# A nanobody interface with a bacterial PaaI family thioesterase

The target is a bacterial thioesterase of the PaaI family, possibly a single domain of a larger protein.

Target sequence: VSAEKCQLTLTVKDVHKQPYGLVHGGLNGVLIETACSLGANENVPENTFAVGIDLQVNHLRSVHDGSLTVIATPDHSGKTLQVWEAKIYNADHQLTSVGRCTLTNK

The binder is a nanobody with three variable loops, CDR1 to CDR3. Residues are numbered sequentially along each chain, without an antibody numbering scheme.

Starting nanobody: QVQLVESGGGLVQAGGSLRLSCAASGILENFQYVAWYRQDPGKQRALVARITPLGIIQYDDSVKGRFTISRDNAKNTVHLQMNSLKPEDTAVYYCNAPDRSNHEQYWGQGTQVTVSS

Modelled complex:
């Protein structure tokens, strides 16, 4: 994790899935917001923290099994606001989700 | 009061492997994450790896592909499998777990890892 990039991984387990064996769509939101928040919090002064205020997610490809890699990068690092983008890839390096998170520095 | 106890450190030759364990007195799912940090002499603690209750994992770039963090909820333990060890990995390794509100930071006492060339 750095001010320029946050990379996370997740190995899909049954707890992540809905009844028909597909990964729950809400997991994309959790992954994207987590990666964006961790990255954004590297970009704030001591005694300050970034709090998410908007989250947008596109669900692009279904996921059954395997590992997911989340990569978040900043679009804007201002004094009051930050905007981060994140992408999720499956084990075959295919894009499964994209999103954007707006955070306020407090 | 939560207690964290590290084990598994020791002396190993370069290229070797060690498995660190962090045993918690509380339920692991009550923590925001469990992390391994390491501290070189005279330096601040640096993150090695972190795992959340959902299994979201973060590694420092210097250990990616060599170290694997995992959790065993039934035993209330988190493990760090360290493969392909290098002398640069020599450090005291600490287990860390903040509670969900981030009001309390719990640290173990540390376990020494020494990698000889």
């Amino acid at each position: 994790v750095s001010a320029e990039k946050c990379q996370l991984t997740l190995t899909v387990k049954d707890v992540h899935k809905q009844p028909y064996g597909l990964v729950h769509g809400g997991l994309n939101g959790v992954l994207i917001e987590t990666a964006c928040s961790l990255g954004a919090n590297e970009n704030v002064p001591e005694n300050t923290f970034a709090v998410g205020i908007d989250l947008q997610v596109n669900h692009l490809r279904s996921v059954h099994d395997g590992s997911l890699t989340v990569i978040a990068t900043p679009d804007h690092s201002g004094k009051t606001l930050q905007v981060w983008e994140a992408k999720i890839y499956n084990a075959d390096h295919q894009l499964t989700s994209v999103g954007r998170c707006t955070l306020t520095n407090k | 009061q939560v207690q964290l106890v590290e084990s598994g450190g020791g002396l190993v030759q370069a290229g070797g492997s060690l498995r660190l364990s962090c045993a918690a007195s509380g339920i692991l799912e009550n923590f925001q994450y469990v992390a391994w940090y390491r501290q070189d002499p005279g330096k601040q603690r640096a993150l090695v790896a972190r795992i959340t209750p959902l299994g979201i994992i973060q590694y420092d770039d210097s250990v990616k592909g060599r170290f694997t963090i995992s959790r065993d909820n039934a035993k209330n333990t988190v493990h760090l499998q360290m493969n392909s060890l290098k002398p640069e990995d020599t450090a005291v390794y600490y287990c860390n777990a903040p509670d969900r509100s981030n009001h309390e930071q719990y640290w173990g006492q540390g376990t020494q890892v020494t990698v000889s060339s």

The target site includes a strand running from C6 to L10, strand residues F49 and V51, and loop residues V1 and K13. Helices contribute V15, H16, L27, V30, L31, T34 and L38.

Every structure and every verdict on binding here comes from computation, not measurement. Each variant is built on the best design so far, its parent, and compared with it.

## The CDR2 loop

The starting nanobody has no reliably modelled position on the target, so its residues have no assignable contacts. The first variant carries L54T+G55F+I57V in CDR2. Predicted binding is reduced, and the placement remains uncertain, leaving no structural basis for blaming any one substitution.

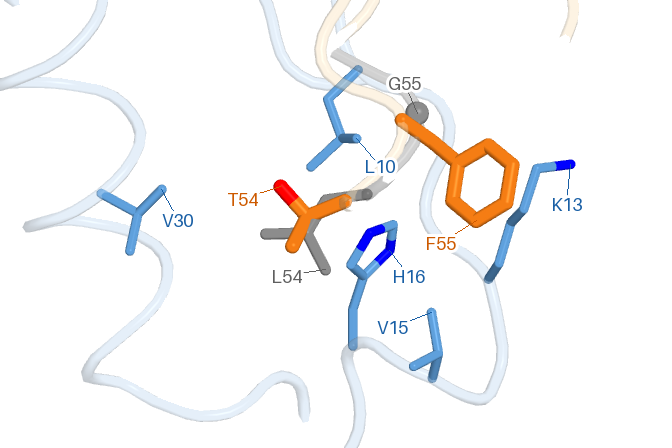
L54T and G55F with target L10, K13, V15, H16 and V30, showing old side chains in gray, new ones in orange and target residues in blue. In every panel, a dashed line is a polar contact in that particular model; the text counts only contacts that most of the models share.

G55W exchanges a flexible glycine, with no known partner, for the largest aromatic side chain. Computed binding goes down. No dependable pose emerges, and added bulk at this position is evidently not enough to produce one.

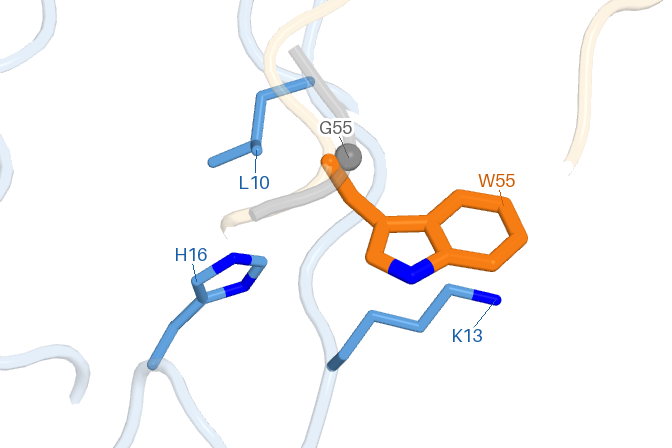
G55W with target L10, K13 and H16.

L54E puts a negative charge in place of a hydrophobic leucine whose contacts are likewise unknown. Predicted binding is essentially unchanged, and the starting design remains the parent. With neither design firmly placed, the result says little about this position's preferences.

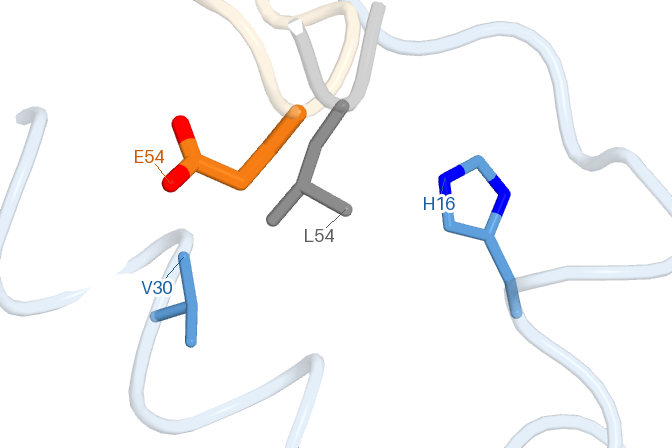
L54E with target H16 and V30.

G55P+I57V stiffens the same unplaced loop and shortens a branched side chain. This variant comes out behind in the prediction. Proline may restrict the loop unhelpfully, but there is still no trustworthy pose against which to check that idea.

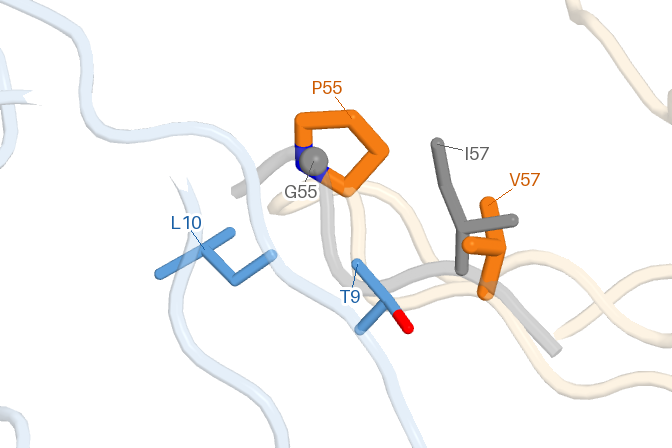
I57V and G55P with target T9 and L10.

I56L moves a side-chain branch one carbon farther from the backbone, at another position without established contacts. Computed binding goes up, and the variant becomes the parent. The nanobody now has a credible pose, with L56 resting against target L8, L31 and T34. Since leucine and isoleucine are similar in size and hydrophobicity, shape probably makes the difference in this largely nonpolar patch between strand and helix.

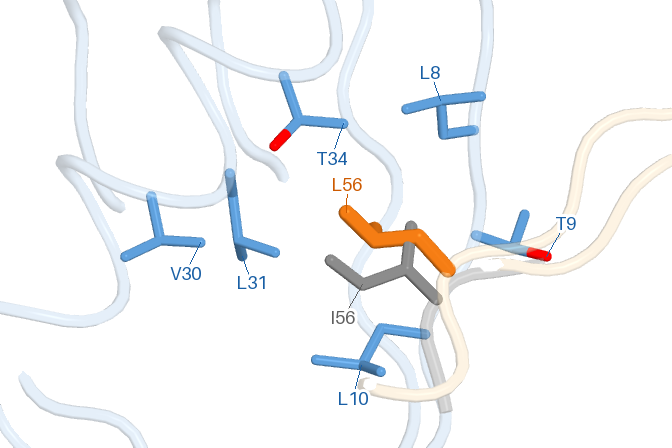
I56L with target L8, T9, L10, V30, L31 and T34.

## The target strand and neighbouring helices

Y33V+R50G+L56Y alters three contacting residues. In the parent, CDR1 residue Y33 lies against target L38, CDR2 residue R50 forms a salt bridge with target E42, and L56 occupies the patch just described. Predicted binding is sharply reduced, and the model no longer settles on a pose. A smaller side chain at 33, a lost charge at 50 and crowding at 56 are all plausible causes that this variant cannot separate.

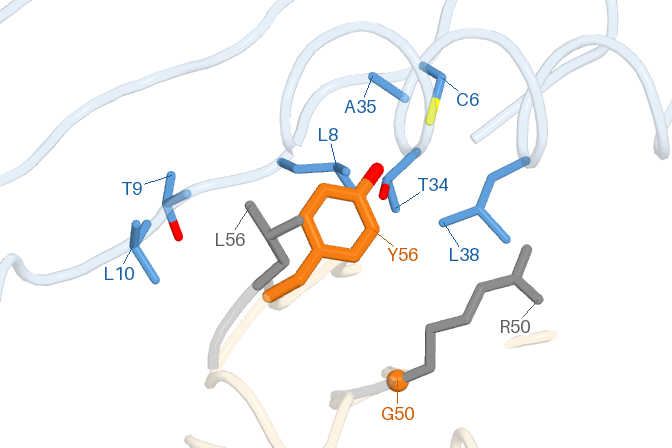
L56Y and R50G, with the variant laid onto the parent's pose, near target C6, L8, T9, L10, T34, A35 and L38.

Q58P replaces a glutamine that leans on target V1 and L8. The variant comes out far behind in the prediction and cannot be placed reliably. The adjacent binder residue, I57, makes a backbone-to-backbone hydrogen bond with target T9 in the parent. Proline lacks an amide hydrogen and constrains the chain, so it may distort this strand-like pairing as well as removing the glutamine's contacts.

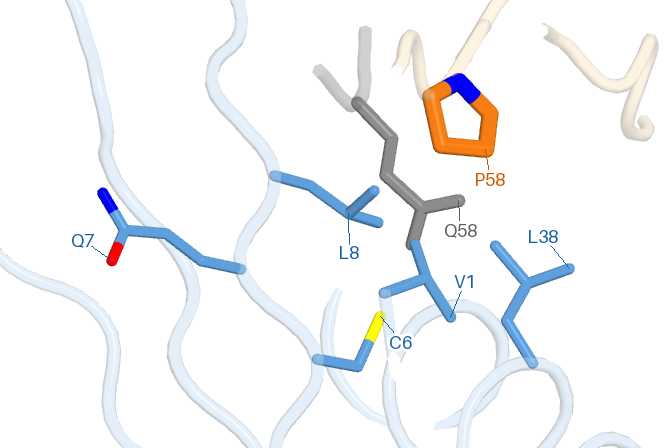
Q58P with target V1, C6, Q7, L8 and L38.

G55Y+L56A+I57V changes three consecutive residues: G55 only grazes target T9 and L10, L56 meets target L8, L31 and T34, and I57 supplies the backbone bond to T9. Predicted binding is improved, and all three substitutions pass into the new parent.

Y55 now reaches target K13 and V15, while A56 retains contact only with target L8. V57 keeps the backbone bond and also nestles against T9, and the unaltered Q58 gains a hydrogen bond to the backbone of target Q7. The tyrosine ring suits valine and the hydrocarbon stem of lysine, and smaller neighbours may let the loop sit better along the strand. The credit belongs to the combination, although it does show that leucine at 56 is dispensable in this setting.

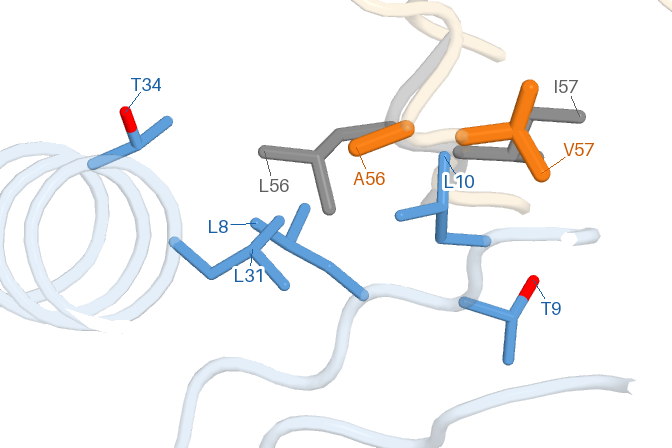
L56A and I57V with target L8, T9, L10, L31 and T34.

## CDR3 and the aromatic contacts

R100K+N102T makes modest changes to two CDR3 residues, neither of which touches the target consistently. The variant comes out ahead in the prediction and is carried forward. K100 and T102 form no lasting contacts either, so the interface does not explain the gain.

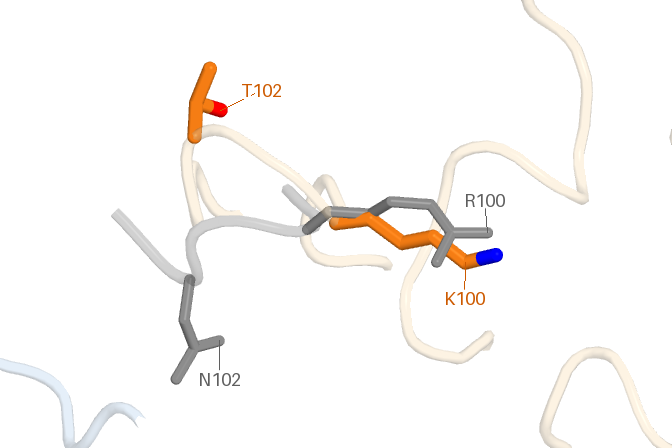
N102T and R100K, with the old binder laid onto the new pose and no target residue close enough to be drawn.

V57R+H103W replaces the valine that sits against and hydrogen-bonds to target T9, along with a CDR3 histidine that rests on target F49. Computed binding goes down. R57 preserves the backbone pairing and adds another hydrogen bond to T9, and W103 touches target N41 as well as F49. However, the packing at 57 disappears and Y55 loses target K13. The larger side chains may gain their contacts at the cost of shifting CDR2.

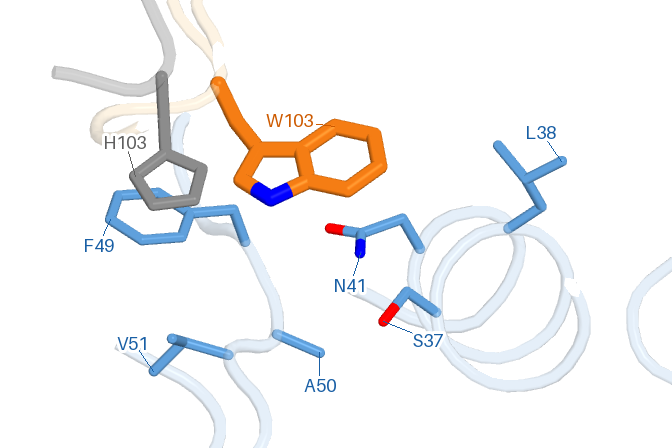
H103W with target S37, L38, N41, F49, A50 and V51.

Y33K+Y55L exchanges two tyrosines, the first lying on target L38 and the second on target K13 and V15. Here computed binding goes down steeply. K33 finds no stable partner, L55 merely brushes target T9, L10 and K13, and Q58 loses its bond to target Q7. A charged lysine is probably a poor match for the leucine surface, and L55 seems unable to cover what the ring covered, though their separate costs are unknown.

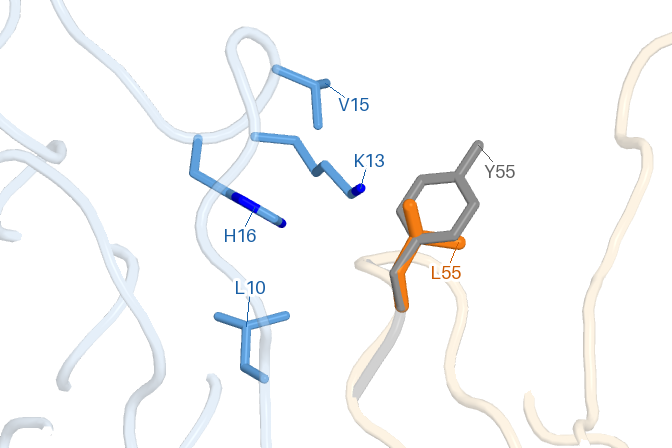
Y55L with target L10, K13, V15 and H16.

L54F+Y55W enlarges two neighbours. L54 contacts target V30 and hydrogen-bonds through its backbone to target H16, while Y55 lies across target K13 and V15. Predicted binding is reduced. F54 and W55 keep all these partners, so the contacts offer no clear explanation beyond showing that the extra bulk reaches nothing new.

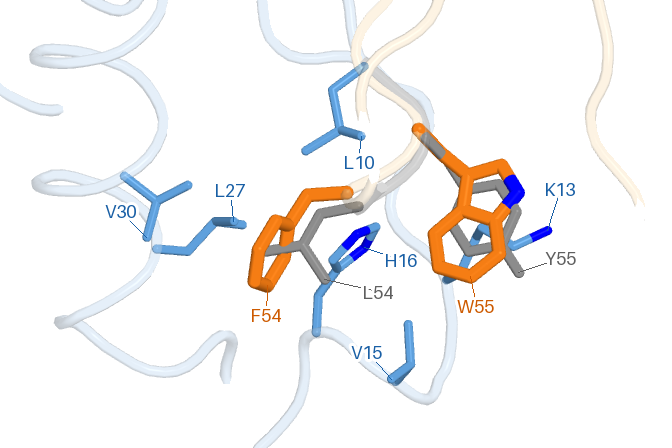
Y55W and L54F with target L10, K13, V15, H16, L27 and V30.

## CDR1 and the contacts around CDR2

E29D shortens an acidic CDR1 residue that has no regular contact with the target. The prediction puts it about level with the parent, which is retained. D29 also stays clear of the interface, as fits a neutral result.

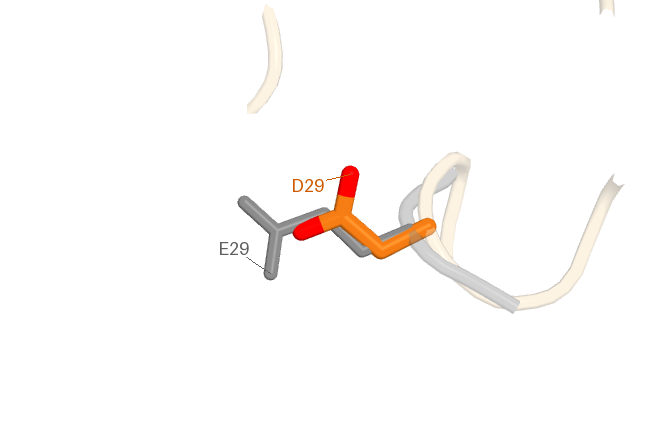
E29D, with no target residue close enough to be drawn.

L54E is now tested in a parent with a defined pose, where L54 touches target V30 and its backbone bonds to target H16. Predicted binding is improved, and E54 is kept. It preserves both interactions and also reaches target L27. Its methylene groups can pack against these nonpolar residues while the carboxylate probably stays solvated, although no salt bridge appears. The same substitution made no difference in the starting design, suggesting that its value depends on the loop already being positioned.

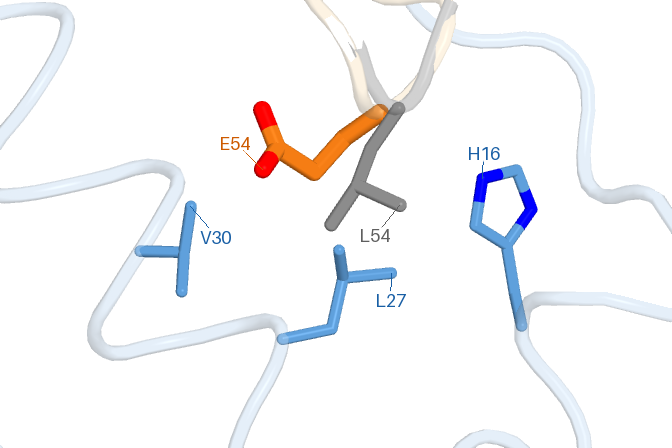
L54E with target H16, L27 and V30.

Y55G+V57T+H103R alters the ring on target K13 and V15, the valine paired with target T9, and the histidine on target F49. The result comes out behind in the prediction. T57 keeps the backbone bond, R103 still meets F49, and A56 picks up target L10, but G55 only skims target T9 and L10. Loss of the tyrosine's packing is the most visible cost and a likely contributor, though the other substitutions may matter too.

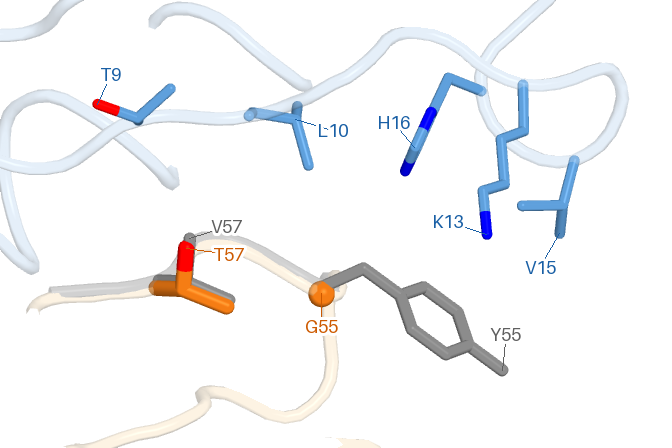
Y55G and V57T with target T9, L10, K13, V15 and H16.

Y33V+R50S+H103W involves all three loops. In this parent both Y33 and R50 lie against target L38, and H103 against target F49. Computed binding goes down. V33 still touches L38, and W103 spreads over target S37, L38, N41 and F49, but S50 has no persistent contact. The hydrogen bond from Q58 also moves from the backbone of target Q7 to that of V1. The broader tryptophan footprint apparently fails to compensate for changes elsewhere.

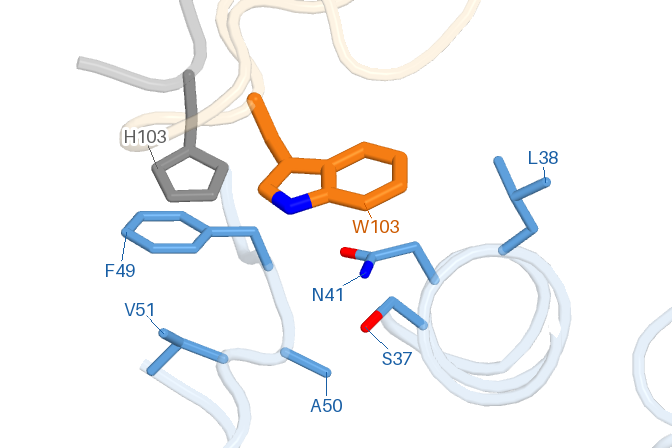
H103W with target S37, L38, N41, F49, A50 and V51.

R50K, on its own, changes the arginine resting on target L38 while preserving its charge. Predicted binding is reduced. K50 makes only glancing contact with target V1 and L38. Arginine's reach and flat guanidinium group therefore seem to supply packing that positive charge alone does not, consistent with the results for variants containing glycine or serine here.

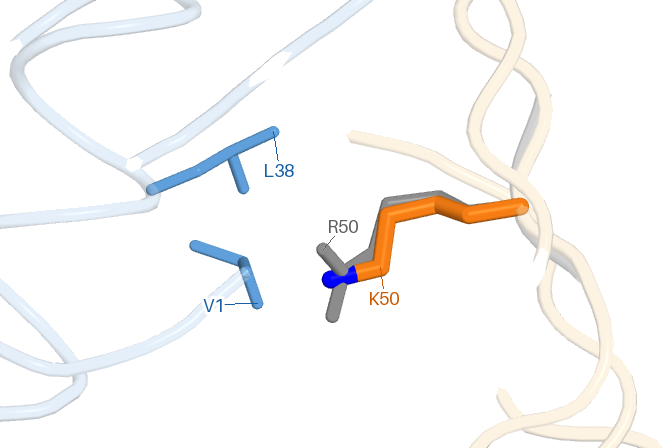
R50K with target V1 and L38.

E54R reverses the charge of the residue that contacts target L27 and V30 and bonds through its backbone to target H16. This variant comes out far behind in the prediction, and a reliable pose is lost. Because leucine and phenylalanine both permit a pose here, positive charge is a likelier problem than size alone, perhaps through proximity to target K13 and H16.

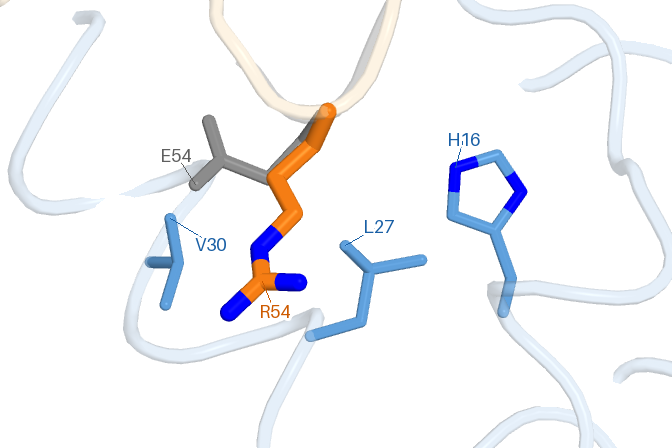
E54R, with the variant laid onto the parent's pose, near target H16, L27 and V30.

## The complete interface

The best design carries L54E+G55Y+I56A+I57V+R100K+N102T relative to the start. Its predicted binding is greatly improved, and its modelled interface is moderately confident.

Final nanobody: QVQLVESGGGLVQAGGSLRLSCAASGILENFQYVAWYRQDPGKQRALVARITPEYAVQYDDSVKGRFTISRDNAKNTVHLQMNSLKPEDTAVYYCNAPDKSTHEQYWGQGTQVTVSS

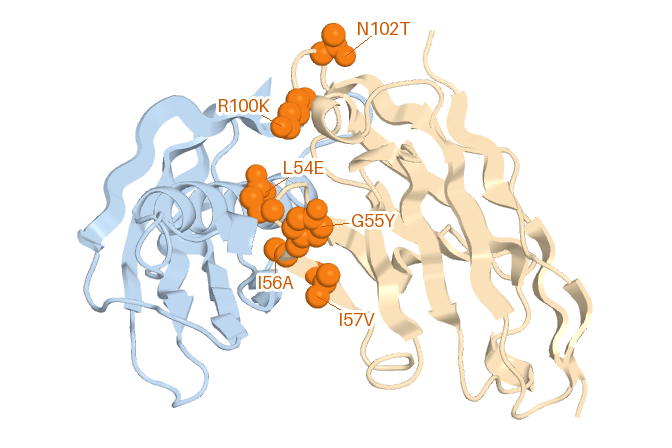
The whole final complex, with the target pale blue, the binder pale orange and side chains that differ from the start as orange spheres.

The predictions favor a binder whose CDR2 lies along the target strand. Compact A56 meets target L8, V57 pairs its backbone with target T9, and Q58 packs against target V1 and L8 while bonding to the backbone of Q7. Glutamate is the preferred residue among those tried at 54, beside target H16, L27 and V30, and tyrosine at 55 covers target K13 and V15. Around this core, Y33 and the long side chain of R50 cover target L38, and H103 meets target F49. Support for Y33, Y55, A56, V57 and H103 comes from combined substitutions, so those preferences are less certain, and the benefit of K100 with T102 remains unexplained.

The clearest substitutions to avoid are arginine at 54 and proline at 58, followed by lysine at 50. Variants that replace either tyrosine, or enlarge positions 54 and 55 or 57 and 103 together, also fare worse. The modelled site appears to reward well-fitted side chains around an intact backbone pairing more than added bulk.